# Shaping an antibody interface against an SCP-2 family sterol carrier protein

The target, an SCP-2 family sterol carrier protein from an Actinomycetes bacterium: MDIRAFFESLPAKADPADIAGIDNTYCFVIENTGTWNVTIRDSSVTVGEGEAAADTTFRLSAETFEKLADGKQNPMMAYMTGKLKVEGDLGAATKLQHLF

The starting antibody Fv: VH: DVQLQESGPSLVKPSQTLSLTCSVTGDVHTINKWSWIRKFPGNRLEYMGYVNKYGETFYNPSLKSRISITRDTSKNQYYLDLNSVTTEDTATYYCANDVQGYWGQGTLVTVSA VL: DIVLTQSPATLSVTPGNSVSLSCRASQSVKKVLHWYQQKSHESPRLLIKAASTRMSGIPSRFSGSGSGTDFTLSINSVETEDFGMYFCQQAIEKPRTFGGGTKLEIK

Computed backbone of the complex, before any changes:
Amino acid sequence: MDIRAFFESLPAKADPADIAGIDNTYCFVIENTGTWNVTIRDSSVTVGEGEAAADTTFRLSAETFEKLADGKQNPMMAYMTGKLKVEGDLGAATKLQHLF
Amino acid sequence: DVQLQESGPSLVKPSQTLSLTCSVTGDVHTINKWSWIRKFPGNRLEYMGYVNKYGETFYNPSLKSRISITRDTSKNQYYLDLNSVTTEDTATYYCANDVQGYWGQGTLVTVSA
Amino acid sequence: DIVLTQSPATLSVTPGNSVSLSCRASQSVKKVLHWYQQKSHESPRLLIKAASTRMSGIPSRFSGSGSGTDFTLSINSVETEDFGMYFCQQAIEKPRTFGGGTKLEIK
């Protein structure tokens, strides 16, 4: 999977009806791959590259990210087993599960 | 590229269940929702519902007691069941991801005694 | 449900002329309004996303404008391949809804 292409496509594939009312910032730190910041506001998604302060930060391996994006890994199980580390606002984190 | 293809019967009798399959090929990981949309005679389009990659569903309230959308991720197949059909359910049925603009070719289903 | 009203129902045009198609929403959909083309025996084709964003591969003669409740699809210098049905769709809330369509036909 091309993880950079995944994040670049995210604004186009996000369903506005699923993200309406979300006003949160997210940071994805993907080991040995890169860091992306994602802002969800006004029924839209914007994406930038690089680490930034965010409401919620996710830390995970590229393998775990790919399994999550392919629907082959349950996000809650990944969190519970330590494969997905979540820092900051956990309430904001739960709002994101429909974005992928 | 992603390709969607509907399959199923073209004729269903009133009171029966309409069952359709959507087969998805190509770059399937870019699709996170699989929707069913139908077009009635007279060009009226109706969004029926979806299933997402976690198995969560949305059903149009106009159909909620009659509709079921399910999936088999090992086959990349997505299913529509519409119970207790009447002649008013005669339409062309599409599987789609309408957010990203992917649509199948559509399949005409006629409900007739 | 959000009702989308398209006008006119039928629009006759000579190739080479320009047209505008209207879509009015019963309540604000902000900019989350999409335009589809559907020719006979074909599936819908997404032309314009989010009121004004042209999809890849769509000719520049197609353009969209509007926000809130009033939206327009413009086709400059209509070509013979453009004849068919045009639908608007709101995707701001569930269930998504479609307009009744405008038939673009040769004059």

Numbering runs sequentially along each chain. Binder residues are marked VH or VL, and unmarked residues belong to the target.

One side of the site runs from A12 to D18. Here VH K33, VL K94 and VL R96 form salt bridges with the acidic pair D15 and D18, while VL V32 rests against P16. The other side surrounds the target's last residue, F100, whose backbone hydrogen-bonds to VH N32. All structures and binding effects here are computed with a model rather than measured.

## CDR-H2 and the surface around F100

Trial 1. What follows from VH T30H in CDR-H1 and VH Y54F in CDR-H2?

Result: Predicted affinity is about the same, so neither swap is kept. The tyrosine only grazes target L68, Q97 and F100, whereas phenylalanine, lacking the hydroxyl, packs against G71 and F100. VH H30 stays marginal, like the threonine. The closer packing brings no net benefit in this pairing.

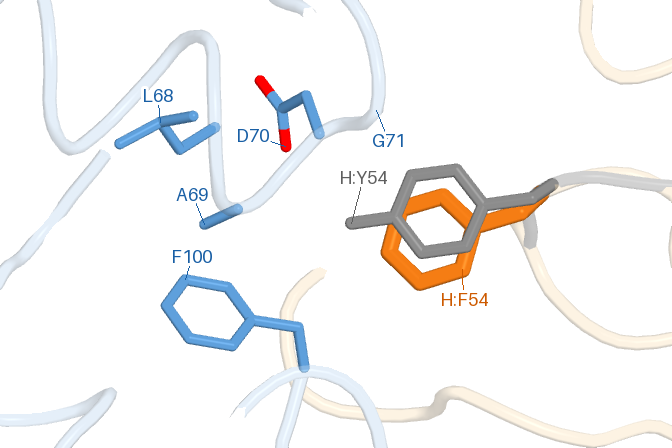
VH Y54F near target L68, G71 and F100, with the old side chain in gray overlaid on the new pose, the new one in orange and target residues in blue. In every panel, a dashed line is a polar contact in that particular model; a bond that most other predictions lack is treated as absent in the text.

Trial 2. What if VH Y54F comes with VL A91V in CDR-L3?

Result: Predicted affinity is higher, and both swaps carry forward. VH F54 again meets G71 and F100. Where alanine skimmed the target, VL V91 packs against P16 and makes a backbone-to-backbone hydrogen bond with A17. Comparison with trial 1 suggests the valine helps, though neither swap is tested alone.

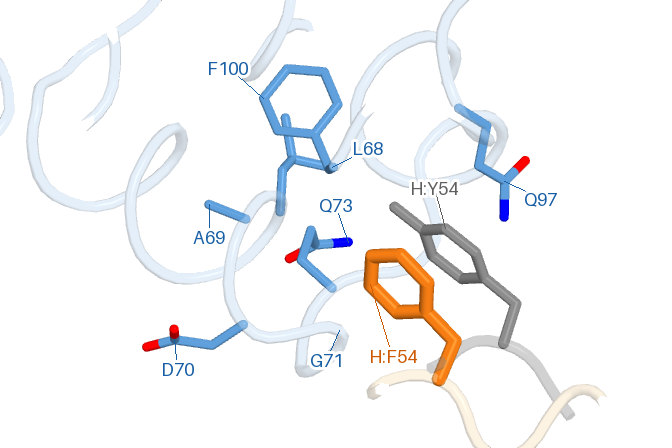
VH Y54F among target L68, G71, Q97 and F100.

Trial 3. How does the design respond to VH K33N in CDR-H1 plus VH F54M?

Result: The predicted loss is large. Asparagine replaces the lysine's salt bridges to D15 and D18 with a hydrogen bond to D15. Methionine finds no stable contact where the ring met G71 and F100, and VH N32 lets go of F100. Both sides of the site probably suffer.

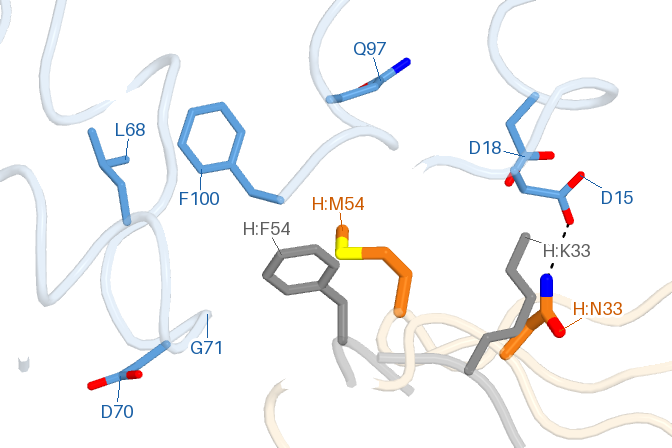
VH F54M and VH K33N with target D15, D18, G71 and F100.

Trial 4. What about larger side chains, VH N32R in CDR-H1 and VH F54W?

Result: The pair is expected to reduce affinity. Tryptophan keeps the packing against G71 and F100. Arginine hydrogen-bonds to the backbone of L99 instead of F100 and brings its positive charge near target K13, where repulsion may be costly.

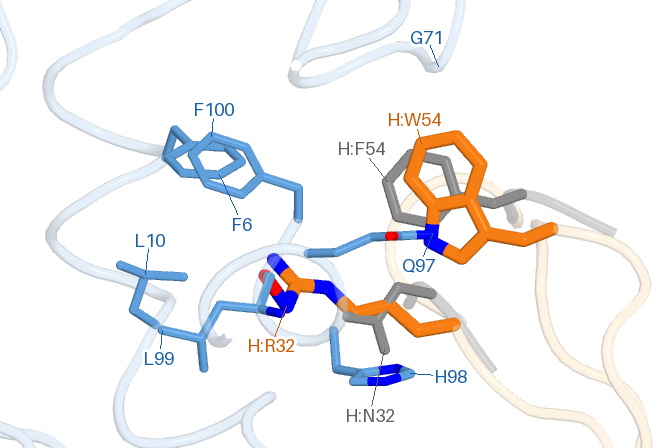
VH N32R and VH F54W beside target G71, L99 and F100.

Trial 5. Where do VH F54K and the CDR-L3 swap VL E93W lead?

Result: Predicted affinity is lower. Lysine trades the ring's packing for hydrogen bonds to the Q97 and F100 backbones, while VH N32 and VH K53 lose hold of F100. VL W93 has no lasting contact where glutamate brushed A17. New packing elsewhere, against P16 and A20, apparently does not compensate.

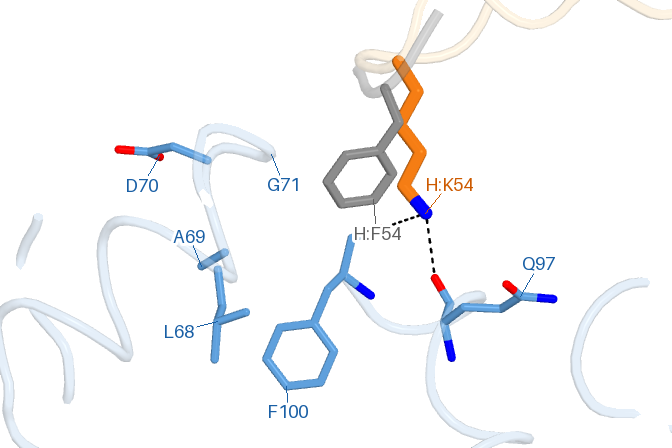
VH F54K near target G71, Q97 and F100.

## CDR-H3, CDR-H1 and target K13

Trial 6. What happens with VH Q100D in CDR-H3 and VL V32I in CDR-L1?

Result: This is a predicted loss. Aspartate keeps the glutamine's packing against K13 and adds a salt bridge, isoleucine still meets P16, and CDR-H2 gains contacts with G71 and Q97. These favorable-looking contacts do not explain the outcome.

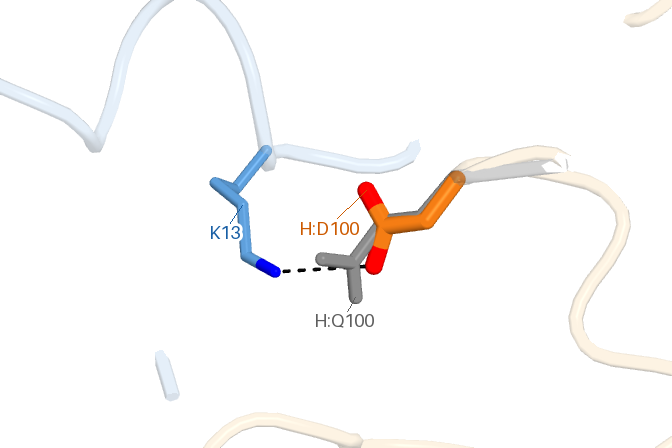
VH Q100D beside target K13, with the old binder overlaid on the new pose.

Trial 7. How do VH K53T in CDR-H2 and VH V99I in CDR-H3 fare?

Result: They are expected to enhance affinity, and both join the best design so far. Threonine rests against D70, giving up the lysine's contacts with F100 and the A69 backbone. Isoleucine, a carbon larger than valine, keeps D15 and also reaches K13. VH H29 gains hydrogen bonds to K13 and D70, and VH F54 meets Q97. The loops may fit more closely, but neither swap can be credited alone.

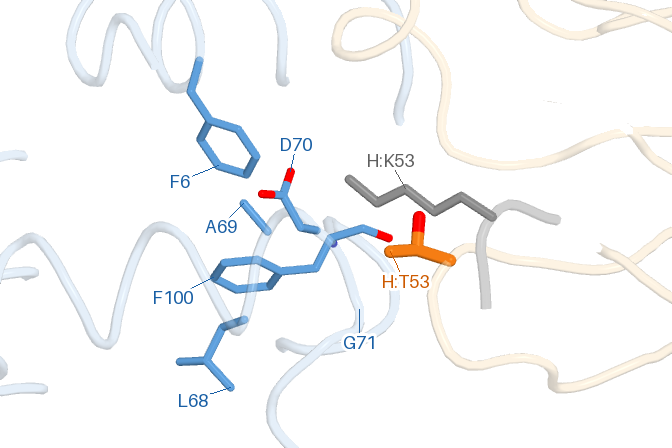
VH K53T near target A69, D70 and F100.

Trial 8. What is the effect of VH N32D with VL V32M?

Result: Predicted affinity falls. Aspartate still lies against K13 and F100 but loses the hydrogen bond to the F100 backbone, plausibly because it lacks asparagine's amide donor. Methionine keeps P16 and reaches S43, yet other binder residues lose contacts with A12, K13 and P16.

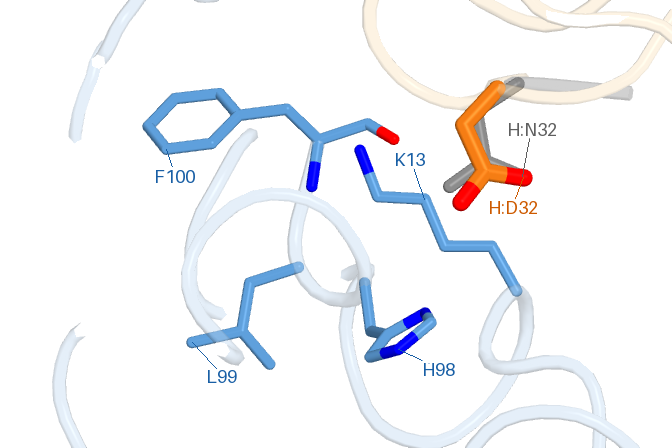
VH N32D with target K13, L99 and F100.

Trial 9. And if VH N32D is paired with VH Q100R?

Result: Predicted affinity is far lower. Aspartate loses both the F100 hydrogen bond and the packing against K13. Arginine touches A12 and K13 as glutamine did, but may place an unwelcome positive charge beside that lysine.

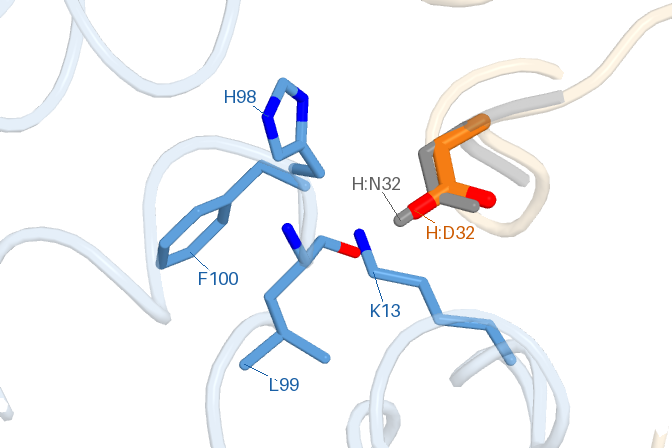
VH N32D near target K13, H98 and F100.

## CDR-H2 and the light-chain contacts

Trial 10. What comes of VH Y50W in CDR-H2 and VL K49E in the framework?

Result: The swaps are expected to reduce affinity. Tryptophan, like tyrosine, only skims the acidic patch. Glutamate loses the lysine's hydrogen bond to the A12 backbone, and VH I99 slips off K13. The missing donor is a plausible cause, though the larger ring may contribute.

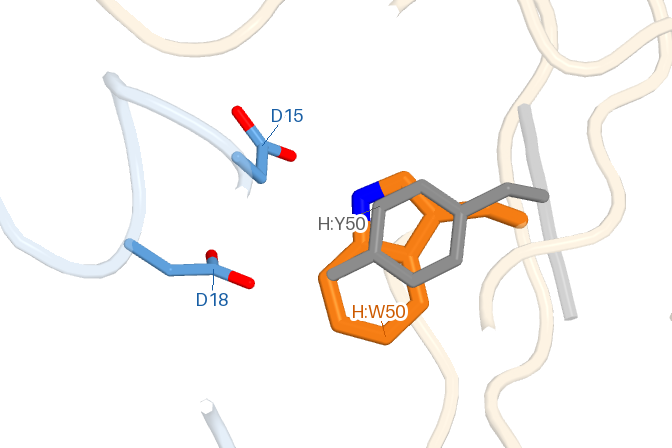
VH Y50W near target D15 and D18.

Trial 11. How about two conservative swaps, VH F54Y and, in CDR-L3, VL R96K?

Result: They give a predicted loss. VH F54 nestles among L68, G71, P75, Q97 and F100; tyrosine hydrogen-bonds to the L68 backbone but no longer packs against L68 or Q97. Lysine preserves the arginine's salt bridge to D15, while VL V91 loses P16. Reduced packing on either side could be responsible.

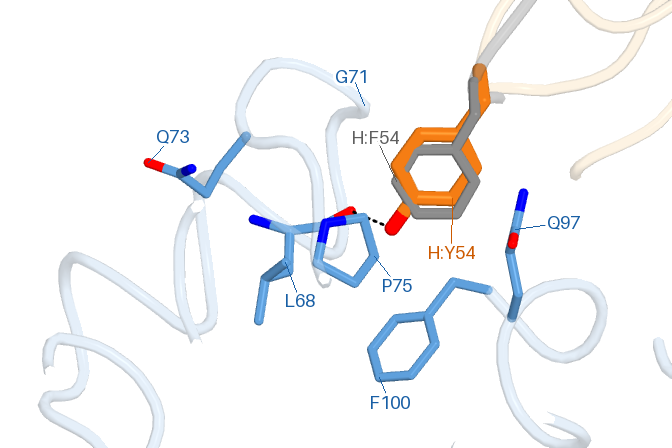
VH F54Y among target L68, G71, P75, Q97 and F100.

Trial 12. What does VH N32D do alongside VH Y50A?

Result: A large drop in affinity is predicted. The F100 hydrogen bond disappears again, and alanine lacks even the tyrosine's faint contact with D18. VH H29 loses its hydrogen bonds to K13 and D70, and VH K33 its packing against D15, suggesting a loosened CDR-H1.

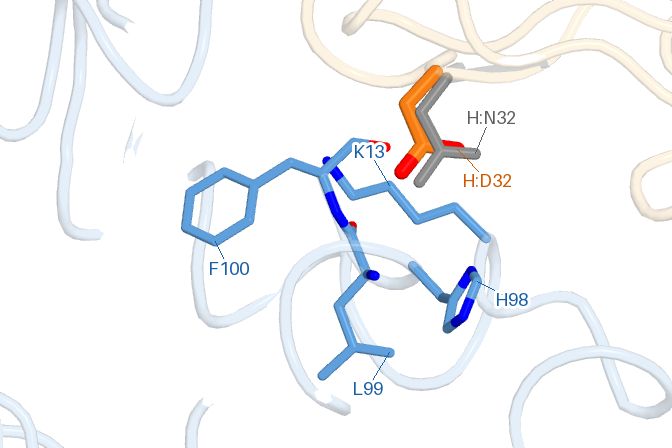
VH N32D beside target K13, L99 and F100.

Trial 13. What if VH N32D comes with VL V91L instead?

Result: Predicted affinity is lower. Aspartate leaves F100 and only grazes K13. Leucine makes a backbone hydrogen bond with A17 but gives up the valine's packing against P16. The VH H29 hydrogen bonds go too, as does the contact between VH F54 and P75.

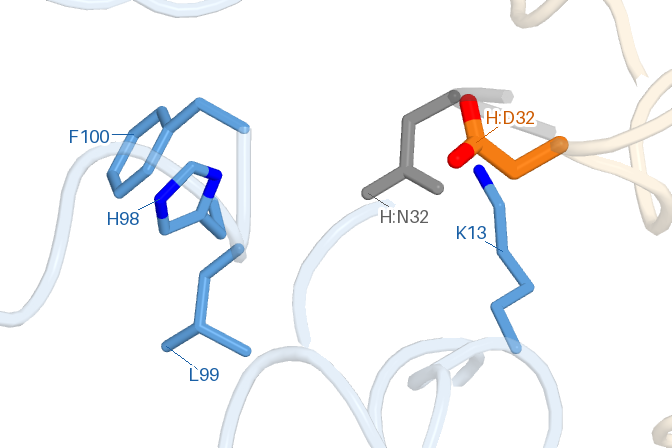
VH N32D with target K13, H98, L99 and F100.

Trial 14. What does VL I92V in CDR-L3 do alone?

Result: Predicted affinity is essentially unchanged, and isoleucine stays. It only brushes A17 and S43, and valine brushes A17, so the removed carbon seems to matter little.

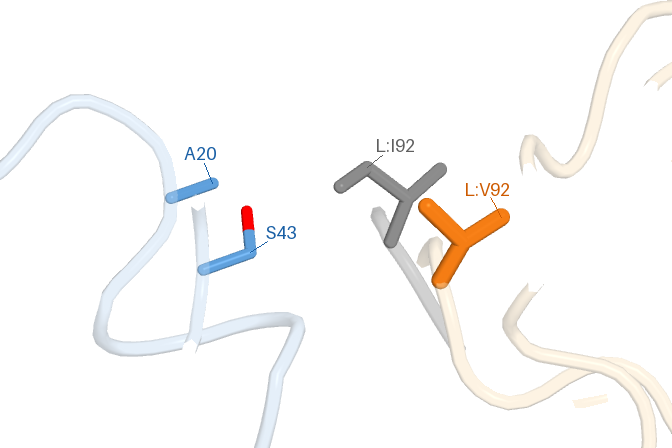
VL I92V near target A20 and S43.

Trial 15. How does the design take VH T53S with VL I92P?

Result: The pair is expected to reduce affinity sharply. Serine, without threonine's methyl group, no longer packs against D70, and contacts elsewhere with P75, K13 and A12 vanish. Proline remains peripheral but may distort CDR-L3 by restricting its backbone.

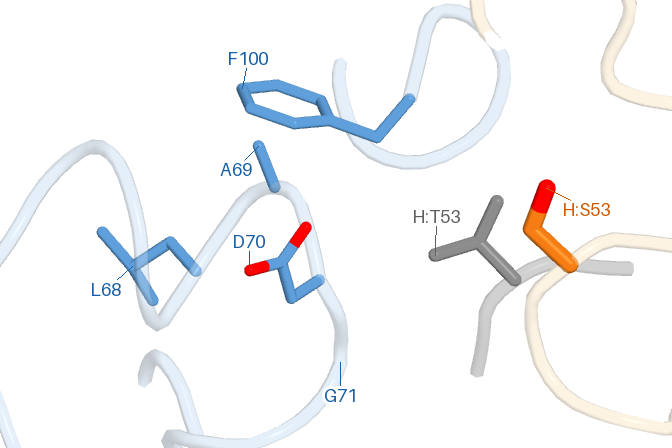
VH T53S beside target A69, D70 and F100.

## Around the acidic pair D15 and D18

Trial 16. What follows from VH N32T and the CDR-L3 swap VL K94R?

Result: There is a large predicted loss. Arginine keeps the lysine's contacts with A17 and D18 and adds a salt bridge to D15. Threonine retains packing against K13 and F100 but lacks the F100 backbone hydrogen bond. Every replacement tried for VH N32 loses this bond, making it a likely factor.

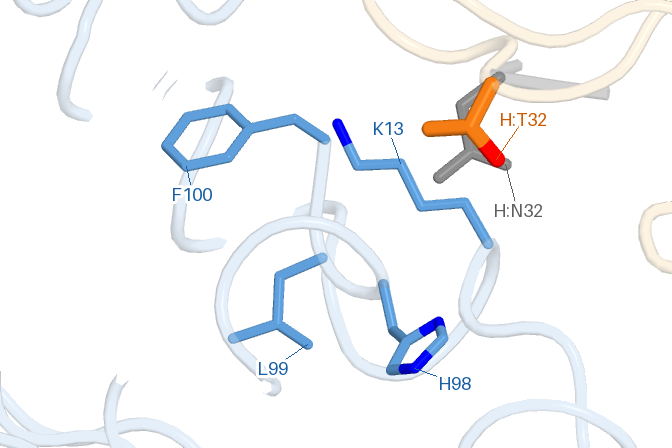
VH N32T near target K13, L99 and F100.

Trial 17. What does VH Y50D do alone?

Result: This is a predicted gain, and the swap is kept. Tyrosine grazed D18, and aspartate has no stable target contact, so the effect is probably indirect. VL K94 gains a salt bridge to D15, VH I99 shifts its packing from K13 to A14, and VH H29 loses its hydrogen bond to D70. The contacts do not show why aspartate prompts these changes.

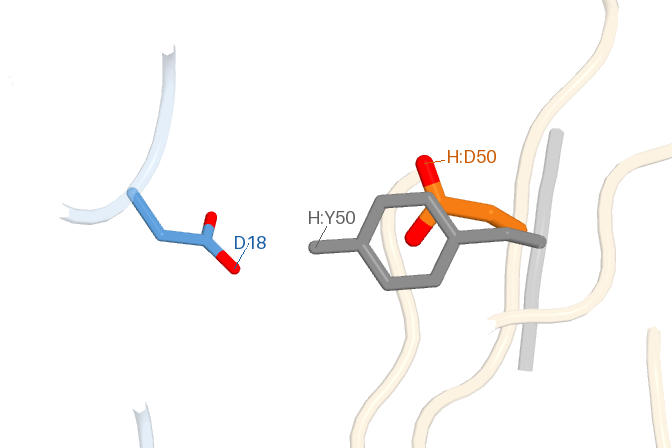
VH Y50D near target D18.

## The whole interface

The best design overall: VH: DVQLQESGPSLVKPSQTLSLTCSVTGDVHTINKWSWIRKFPGNRLEYMGDVNTFGETFYNPSLKSRISITRDTSKNQYYLDLNSVTTEDTATYYCANDIQGYWGQGTLVTVSA VL: DIVLTQSPATLSVTPGNSVSLSCRASQSVKKVLHWYQQKSHESPRLLIKAASTRMSGIPSRFSGSGSGTDFTLSINSVETEDFGMYFCQQVIEKPRTFGGGTKLEIK

It carries VH Y50D, VH K53T, VH Y54F, VH V99I and VL A91V. Its predicted affinity is far higher than the starting design's, and its interface is modelled with confidence.

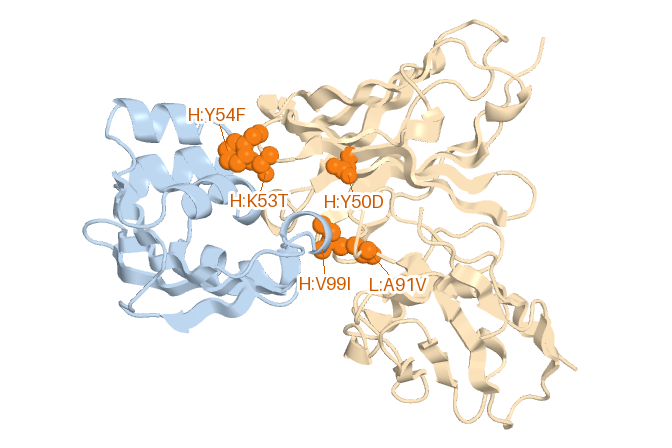
The final complex, with the target in pale blue, the binder in pale orange and side chains that differ from the start as orange spheres.

The predictions favor positive side chains at VH K33, VL K94 and VL R96, facing target D15 and D18. Beside them, they favor compact nonpolar packing: VH I99 against A14 and D15, and VL V32 and VL V91 against P16. Neutral VH Q100 covers A12, and VH H29 makes a backbone hydrogen bond with K13.

Around F100, they favor the amide of VH N32 for the backbone hydrogen bond and the plain aromatic ring of VH F54 among L68, G71, P75, Q97 and F100. VH T53 and VH D50 appear to play supporting roles.

The predictions argue against replacing VH N32 or VH F54, neutralizing VH K33, adding positive charge near K13, reversing the charge of VL K49 or putting proline in place of VL I92. Each of these cautions comes from paired swaps, so the cost of any single change remains an inference.